Editing a nanobody against a halobacterial GYD domain

The target was a GYD domain from Halobacteria: MPTYITHVDVDGDEYQNPQELASIWGSIREDVRQLGGEILDTHVVLGPYDFDVRFEVSDDWEAFQVTQVIERHGLDTETMQALPIERLGEVVEDV

The starting nanobody, numbered sequentially along its chain, was: DVQLVESGGGLVQPGGSLRLSCAASGFSLSLNAMGWFRQAPGKEREFIGAIKGITGYTYYADSEQGRFTISRDNSKNTLYLQMNSLRPEDTAVYYCAKQGRLRGGEITVEDVKYWGQGTLVTVSS

Backbone model:
Amino acid sequence: MPTYITHVDVDGDEYQNPQELASIWGSIREDVRQLGGEILDTHVVLGPYDFDVRFEVSDDWEAFQVTQVIERHGLDTETMQALPIERLGEVVEDV
Amino acid sequence: DVQLVESGGGLVQPGGSLRLSCAASGFSLSLNAMGWFRQAPGKEREFIGAIKGITGYTYYADSEQGRFTISRDNSKNTLYLQMNSLRPEDTAVYYCAKQGRLRGGEITVEDVKYWGQGTLVTVSS
């Protein structure tokens, strides 16, 4: 099942405190499961984004739906498909 | 009602230092990314740097050379820009800004949801 990474940023207008932000991830995780996917990891990150979310779904259409699940909580997303680092060893030399 | 009010601008000699303040109301700095921009005469607004709300992580435009430092005091809901080693080309109106939309993890002019009125900094002998 394809893996995706999404960088998440908070539109803080919708939240009053960090605990409120922490509480939404249970709802998001359940909604992703209803789409047939799974959230693998979620981290608060020290960088230009607020969170980093790694998830699995069947294809790009379902990945888009996951981004909408997240964004309806007042969050902005930038999403990319991730490949296992072992795929670097599969890079062909003649291309 | 969201308001951003910059202060601390003025005339300073080359090599001098200045600290700008941005008092925010209507939202919490502890959850919101904030940024500093400037606009020199006849030029477009340019990004200086930003601070993330949740973590307090700061980052700066690639063109910045470590002379400026962003900080905040969440208890006063106030954002700061410490400017050191000022040069005549730093002469500009300085704006604080509240982020509205993510674009590559940076605050761009297009991403700004609210602007302050600006405070003029003049670097001249």

All structures and effects on binding described here were inferred by computation, not observed in an experiment.

The first step combined p.Phe27Val in the binder's CDR1 loop with p.Thr55Tyr in CDR2, and the model judged the result less likely to bind. Phe27 had grazed target Asp13, while Thr55 had rested on target Leu46. The variant could not be placed reliably, so the contacts offered no explanation.

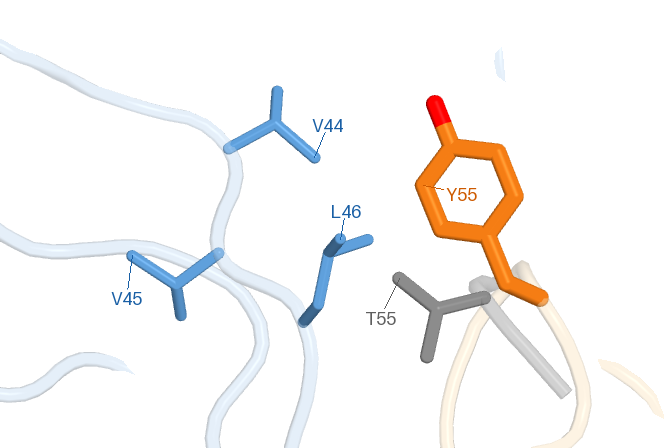
The p.Thr55Tyr edit by target Val44, Val45 and Leu46, with the old side chain gray, the new one orange and the target blue. These views use one predicted model apiece and draw its polar contacts as dashes; the text counts only contacts that most of the models share.

Pairing p.Thr55Ile with p.Gly105Ile in CDR3 also lowered the predicted chance of binding. The backbone of Gly105 had hydrogen-bonded to target Tyr49. Glycine allows bends that isoleucine resists, but with no dependable pose and Thr55 changed too, the cause stayed open.

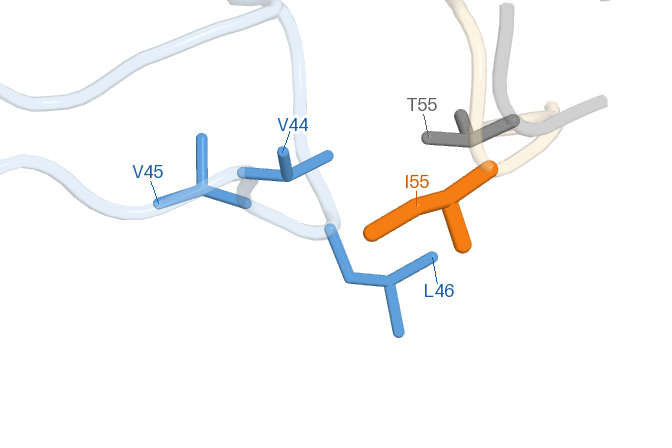
The p.Thr55Ile edit by target Val44, Val45 and Leu46.

With p.Phe27His, p.Asn32Thr and p.Lys52Glu, the nanobody was again less likely to bind, by the model. Asn32 in CDR1 had hydrogen-bonded to the backbone of target Gly12, and Lys52 in CDR2 had formed salt bridges with target Asp9 and Asp50. No trustworthy pose emerged, though repulsion between glutamate and those aspartates was a plausible contributor.

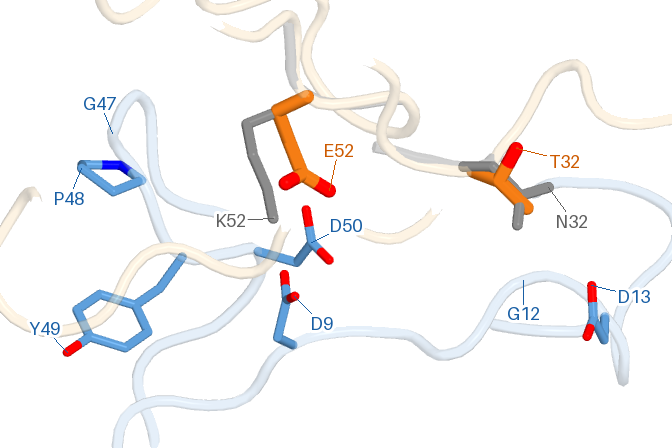
The p.Lys52Glu and p.Asn32Thr edits, overlaid on the earlier pose near target Asp9, Gly12 and Asp50.

The next step, p.Asn32Asp, p.Tyr57Asn and p.Leu102Tyr, made binding less likely in the model. Tyr57 in CDR2 had lain against target Leu46 and Gly47, and Leu102 in CDR3 against target Asp9 and Tyr49. The new complex was too uncertain to interpret, and the starting sequence remained the working design.

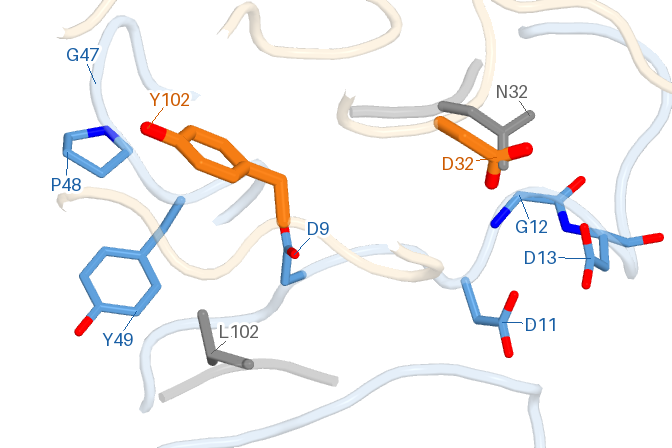
The p.Leu102Tyr and p.Asn32Asp edits, overlaid on the earlier pose near target Asp9, Gly12 and Tyr49.

Together, p.Tyr59Asn and p.Leu102Phe left the predicted likelihood of binding about the same. Position 59 in CDR2 let go of target Pro48, while Phe102 met that proline in place of the leucine's partners. Binder Ile54 also lost touch with target Phe51. Gains and losses may have balanced, and neither edit was kept.

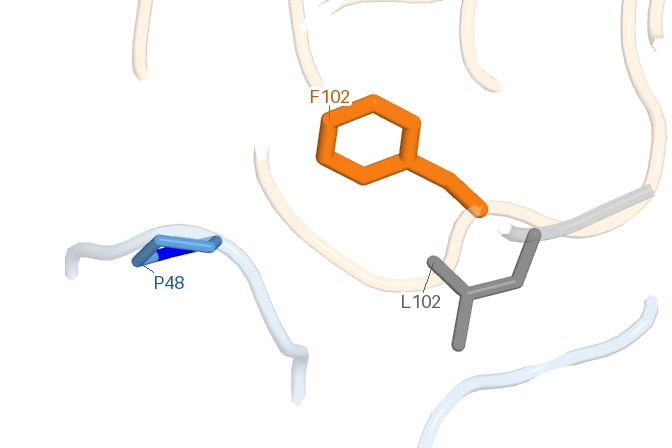
The p.Leu102Phe edit by target Pro48, with the old binder overlaid on the new pose.

A single CDR2 edit, p.Ile54Leu, made the nanobody more likely to bind, by the model, and entered the working design. Leucine retained the contacts with target Leu21, Asp50 and Phe51 and added Pro18. Branching farther from the backbone may have fitted this largely hydrophobic patch better. Elsewhere, binder Arg101 gained a salt bridge to target Asp76.

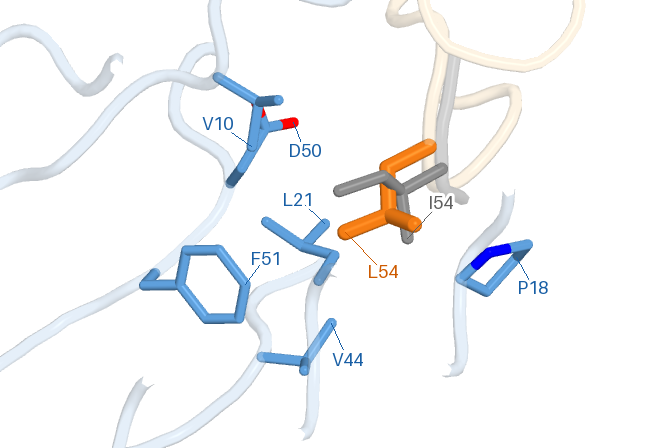
The p.Ile54Leu edit among target Pro18, Leu21, Asp50 and Phe51.

In CDR3, p.Arg101Phe made little difference to predicted binding and was set aside. Arginine's salt bridges to target Glu71 and Asp76 gave way to a ring lying against Asp9, Val10, Asp11, Leu75 and Asp76. Binder Leu102 gained a backbone hydrogen bond to target Asp9, and binder Lys113 a salt bridge to target Asp11. The trade appeared roughly even.

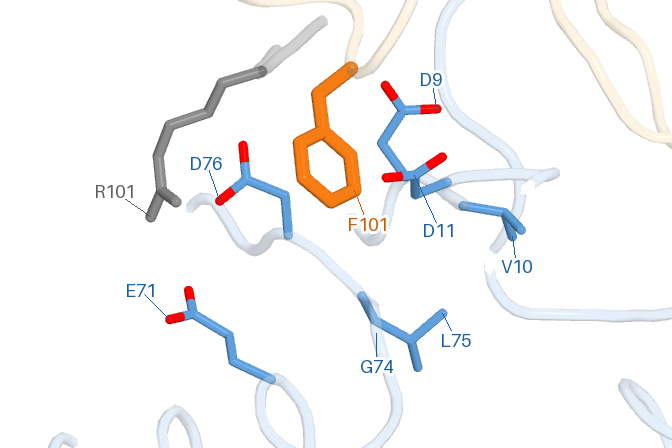
The p.Arg101Phe edit near target Val10, Glu71, Leu75 and Asp76.

When p.Arg101Phe came with p.Ala33Asn in CDR1, the model found binding more likely, and both were carried forward. Ala33 had made no lasting contact, whereas asparagine hydrogen-bonded to the backbone of target Val10. Phe101 now also reached target Gly74, and the backbones of binder Leu102 and Arg103 bonded to target Asp9, although binder Gly105 lost its bond to target Tyr49. Comparison with the previous step pointed to Asn33 as the difference, at least alongside Phe101.

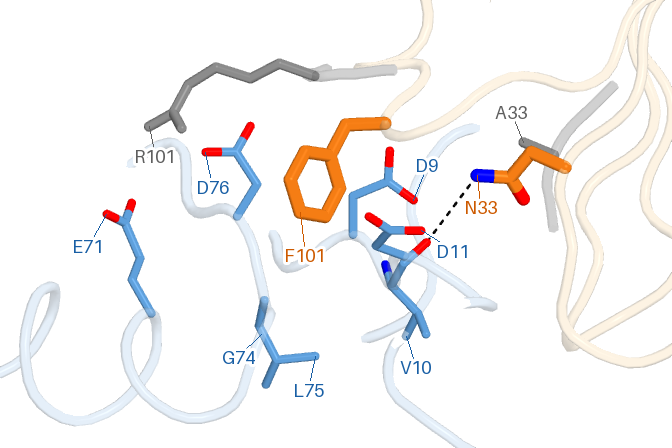
The p.Arg101Phe and p.Ala33Asn edits near target Asp9, Val10, Gly74 and Asp76.

After p.Gln99Leu in CDR3, the design was about as likely to bind as before, by the model, and the edit was dropped. Neither side chain engaged the target steadily. The bond from binder Asn33 to target Val10 disappeared, suggesting that it was not the whole reason for the preceding gain.

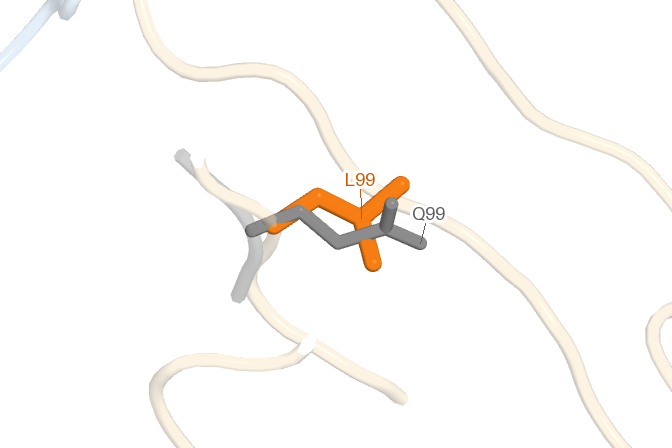
The p.Gln99Leu edit, with no target residue near enough to draw.

The model rated p.Tyr57Gln far less likely to bind. Tyrosine had covered target Leu46, Gly47 and Pro48, but glutamine reached only Leu46, and binder Asn33 lost its hydrogen bond. A flexible polar chain was probably a poor substitute for a broad ring against this nonpolar stretch of loop.

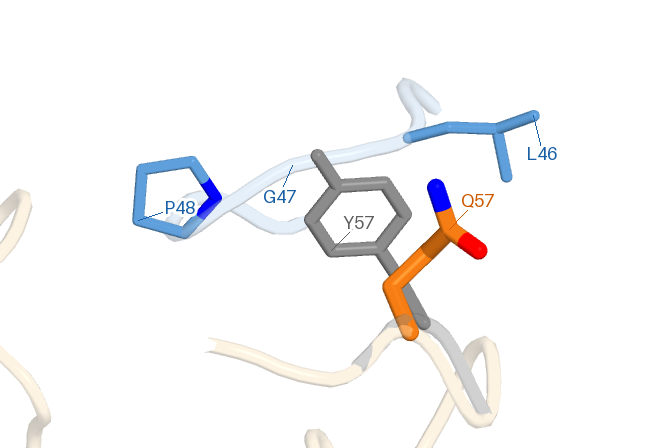
The p.Tyr57Gln edit by target Leu46, Gly47 and Pro48.

Neighboring CDR3 edits, p.Arg103Tyr and p.Gly104Leu, sharply reduced the computed chance of binding. Arg103 had held target Asp9 through its backbone and Asp76 through its charge, and tyrosine did neither. Leu104 only brushed target Tyr49 and Glu78, apparently little compensation, while binder Asn33 and Tyr57 also lost contacts.

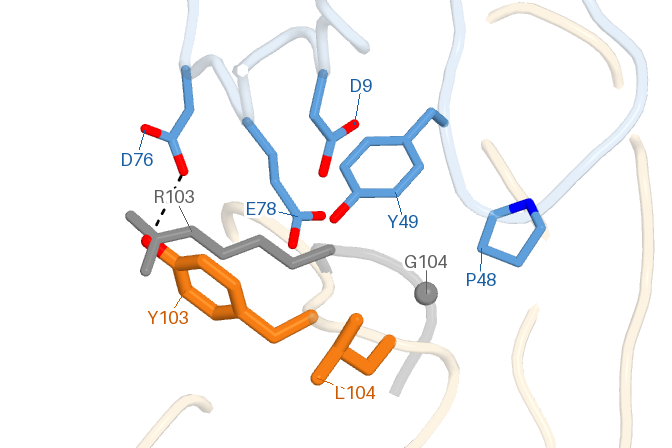
The p.Arg103Tyr and p.Gly104Leu edits near target Asp9, Tyr49, Asp76 and Glu78.

With p.Asn32Thr and p.Lys52Leu, binding became much less likely in the model, which found no reliable arrangement. Besides its salt bridges, Lys52 had donated a hydrogen bond to the backbone of target Pro48. A leucine side chain could supply neither, though the change at Asn32, beside target Gly12, may also have mattered.

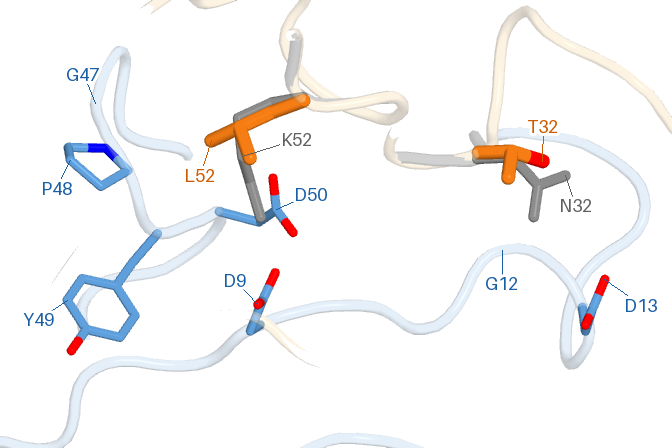
The p.Lys52Leu and p.Asn32Thr edits, overlaid on the earlier pose near target Asp9, Gly12 and Asp50.

On its own, p.Lys52Phe left the nanobody far less likely to bind, by the model. It gave no credible pose, but it did isolate the lysine. The site between target Asp9 and Asp50 seemed to need a positive charge that a bulky, neutral ring could not offer.

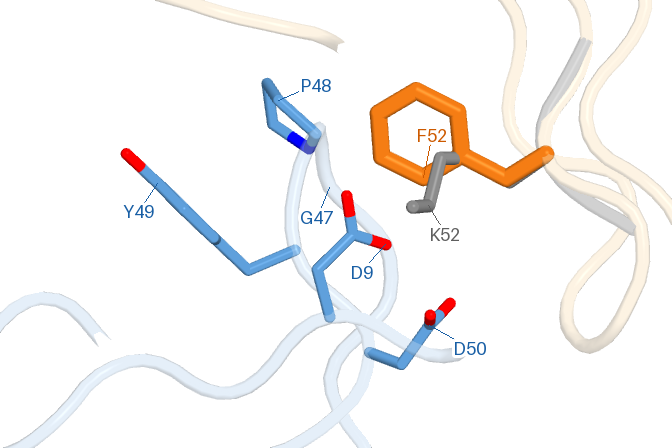
The p.Lys52Phe edit, overlaid on the earlier pose near target Asp9, Pro48 and Asp50.

The predicted likelihood of binding fell steeply with p.Asn32Leu, p.Lys52Glu and p.Arg103Phe. These edits reversed the charge facing target Asp9 and Asp50 and removed the one facing Asp76. That probably suited the acidic surface badly, but the pose was uncertain and no single edit could be blamed.

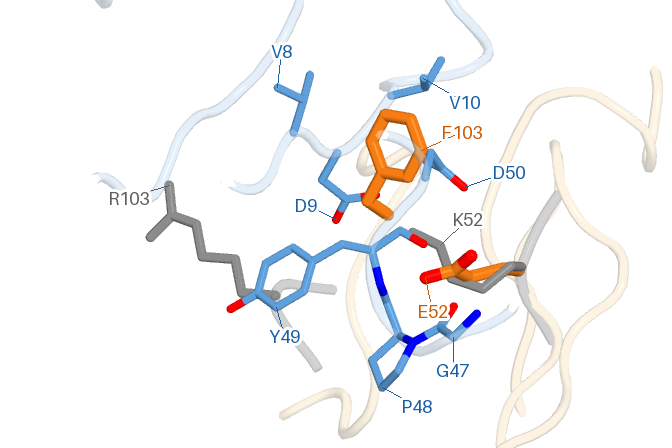
The p.Lys52Glu and p.Arg103Phe edits, overlaid on the earlier pose near target Asp9, Tyr49 and Asp50.

Combining p.Arg103Ile and p.Gly104Met gave a design the model considered much less likely to bind. Met104 settled against target His7, Val8, Tyr49 and Glu78, but Ile103 kept none of the arginine's interactions, and binder Phe101 slipped off target Asp9 and Val10. The new contacts apparently did not repay those losses.

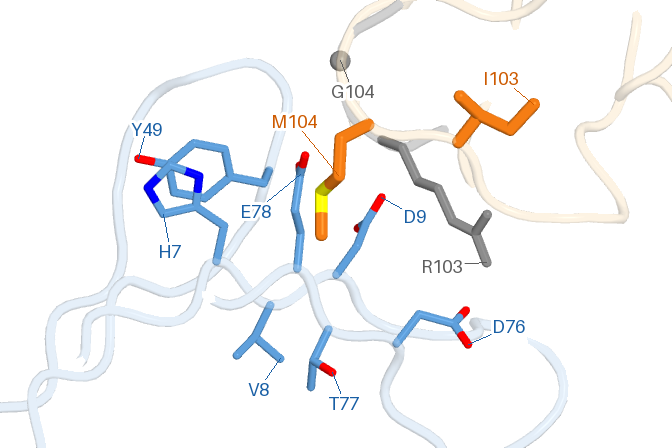
The p.Gly104Met and p.Arg103Ile edits near target His7, Val8, Tyr49 and Asp76.

A step with p.Asn32Asp, p.Tyr59Glu and p.Phe101Tyr also made predicted binding far less likely. Tyr101 preserved most of the ring's contacts and hydrogen-bonded to the backbone of target Gly74. However, Asp32 put negative charge near target Asp11 and Asp13, and Glu59 scarcely reached target Pro48. The added acids were the likelier culprits, although neither was tested alone.

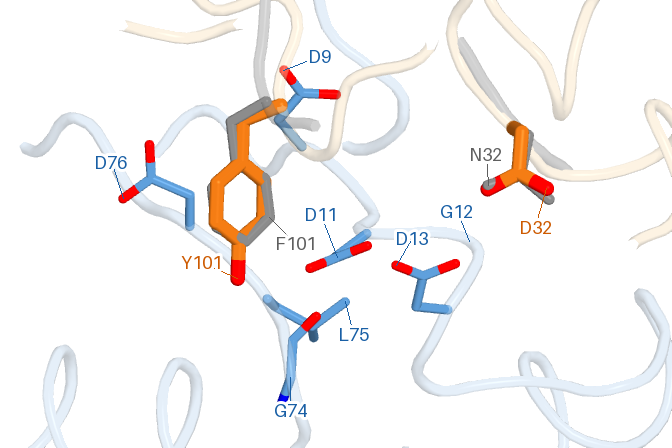
The p.Phe101Tyr and p.Asn32Asp edits near target Asp11, Asp13 and Gly74.

The variant carrying p.Asn32Ser and p.Phe101Asn was less likely to bind, by the model. Ser32 lost target Gly12, and Asn101 merely skimmed target Asp76. The backbone bonds from binder Leu102 and Arg103 to target Asp9 vanished too, suggesting that the ring had helped position CDR3.

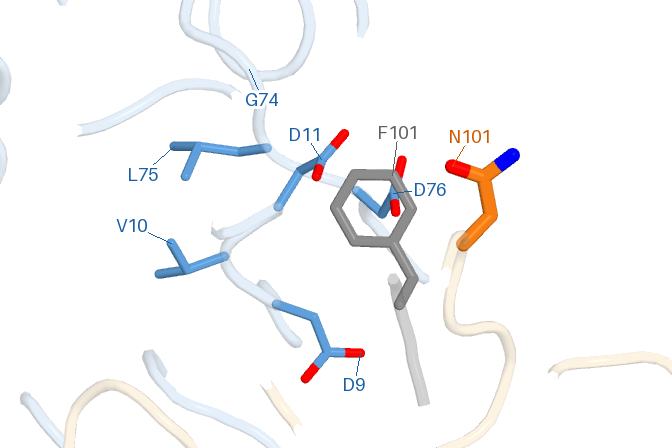
The p.Phe101Asn edit near target Asp9, Val10, Leu75 and Asp76.

Tried alone, p.Gly104Met lowered the modelled chance of binding. Glycine had lightly touched target Pro48 and Tyr49. Methionine found no stable partner, and binder Asn33 and Arg103 lost their hydrogen bonds, perhaps because the loop relied on glycine's flexibility. The drop was milder than with p.Arg103Ile included, which supported a role for the arginine.

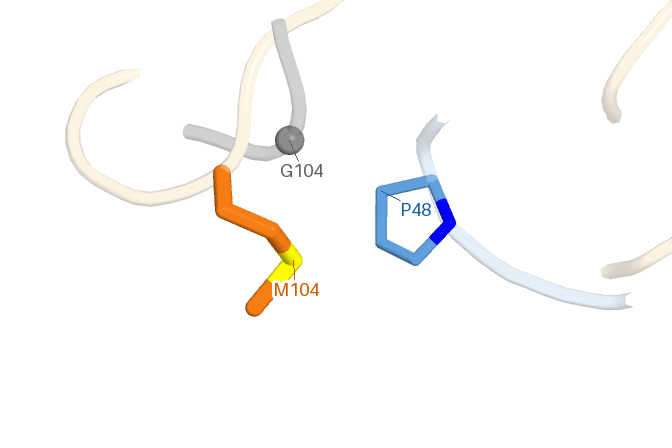
The p.Gly104Met edit by target Pro48.

With p.Ser28Thr, p.Leu29Phe and p.Leu102Thr, the nanobody was more likely to bind, by the model, and all three joined the working design. Thr102 kept the backbone bond to target Asp9, while its hydroxyl added hydrogen bonds to Asp9 and the backbone of target Pro48. In CDR1, Thr28 just reached target Gln16, position 29 still made no steady contact, and Asn32 gained a bond to the backbone of target Asp13. Thr102 offered the clearest explanation, but its effect was not isolated.

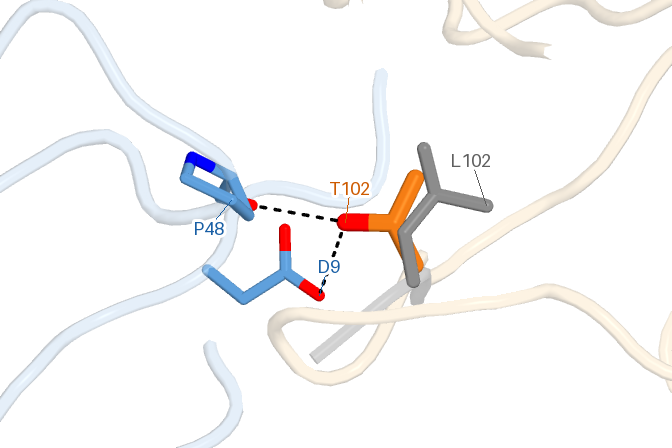
The p.Leu102Thr edit by target Asp9 and Pro48.

The best design carried p.Ser28Thr, p.Leu29Phe, p.Ala33Asn, p.Ile54Leu, p.Arg101Phe and p.Leu102Thr. The model rated it far more likely to bind than the start, with moderate confidence in its interface. Its sequence was: DVQLVESGGGLVQPGGSLRLSCAASGFTFSLNNMGWFRQAPGKEREFIGAIKGLTGYTYYADSEQGRFTISRDNSKNTLYLQMNSLRPEDTAVYYCAKQGFTRGGEITVEDVKYWGQGTLVTVSS

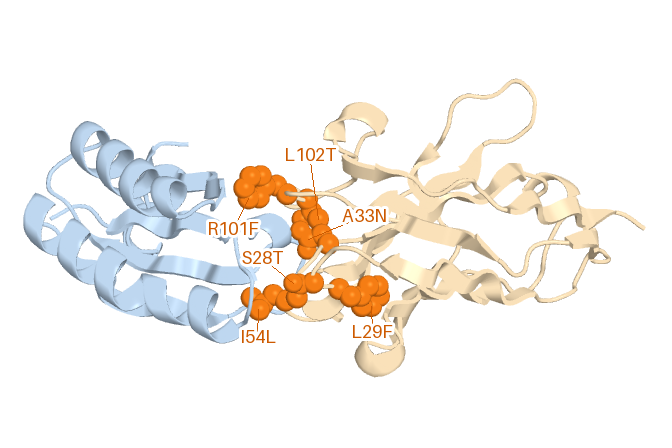
The final complex, with the target pale blue, the binder pale orange and the changed side chains as orange spheres.

Overall, the predictions favored positive charge against this target's acids: binder Lys52 at target Asp9 and Asp50, and binder Arg103 at target Asp76. Binder Lys98 and Lys113 also formed salt bridges but were never edited. Nonpolar contact came from Leu54 against target Leu21 and Phe51, the Tyr57 ring along target Leu46 to Pro48, and the Phe101 ring near target Val10 and Leu75. Small hydrogen-bonding side chains, Asn33 and Thr102, completed the favored binder. The predictions argued against removing the charges at binder positions 52 and 103, swapping the rings at 57 and 101 for amides, or enlarging Gly104, and more tentatively against placing acids beside the target's aspartates.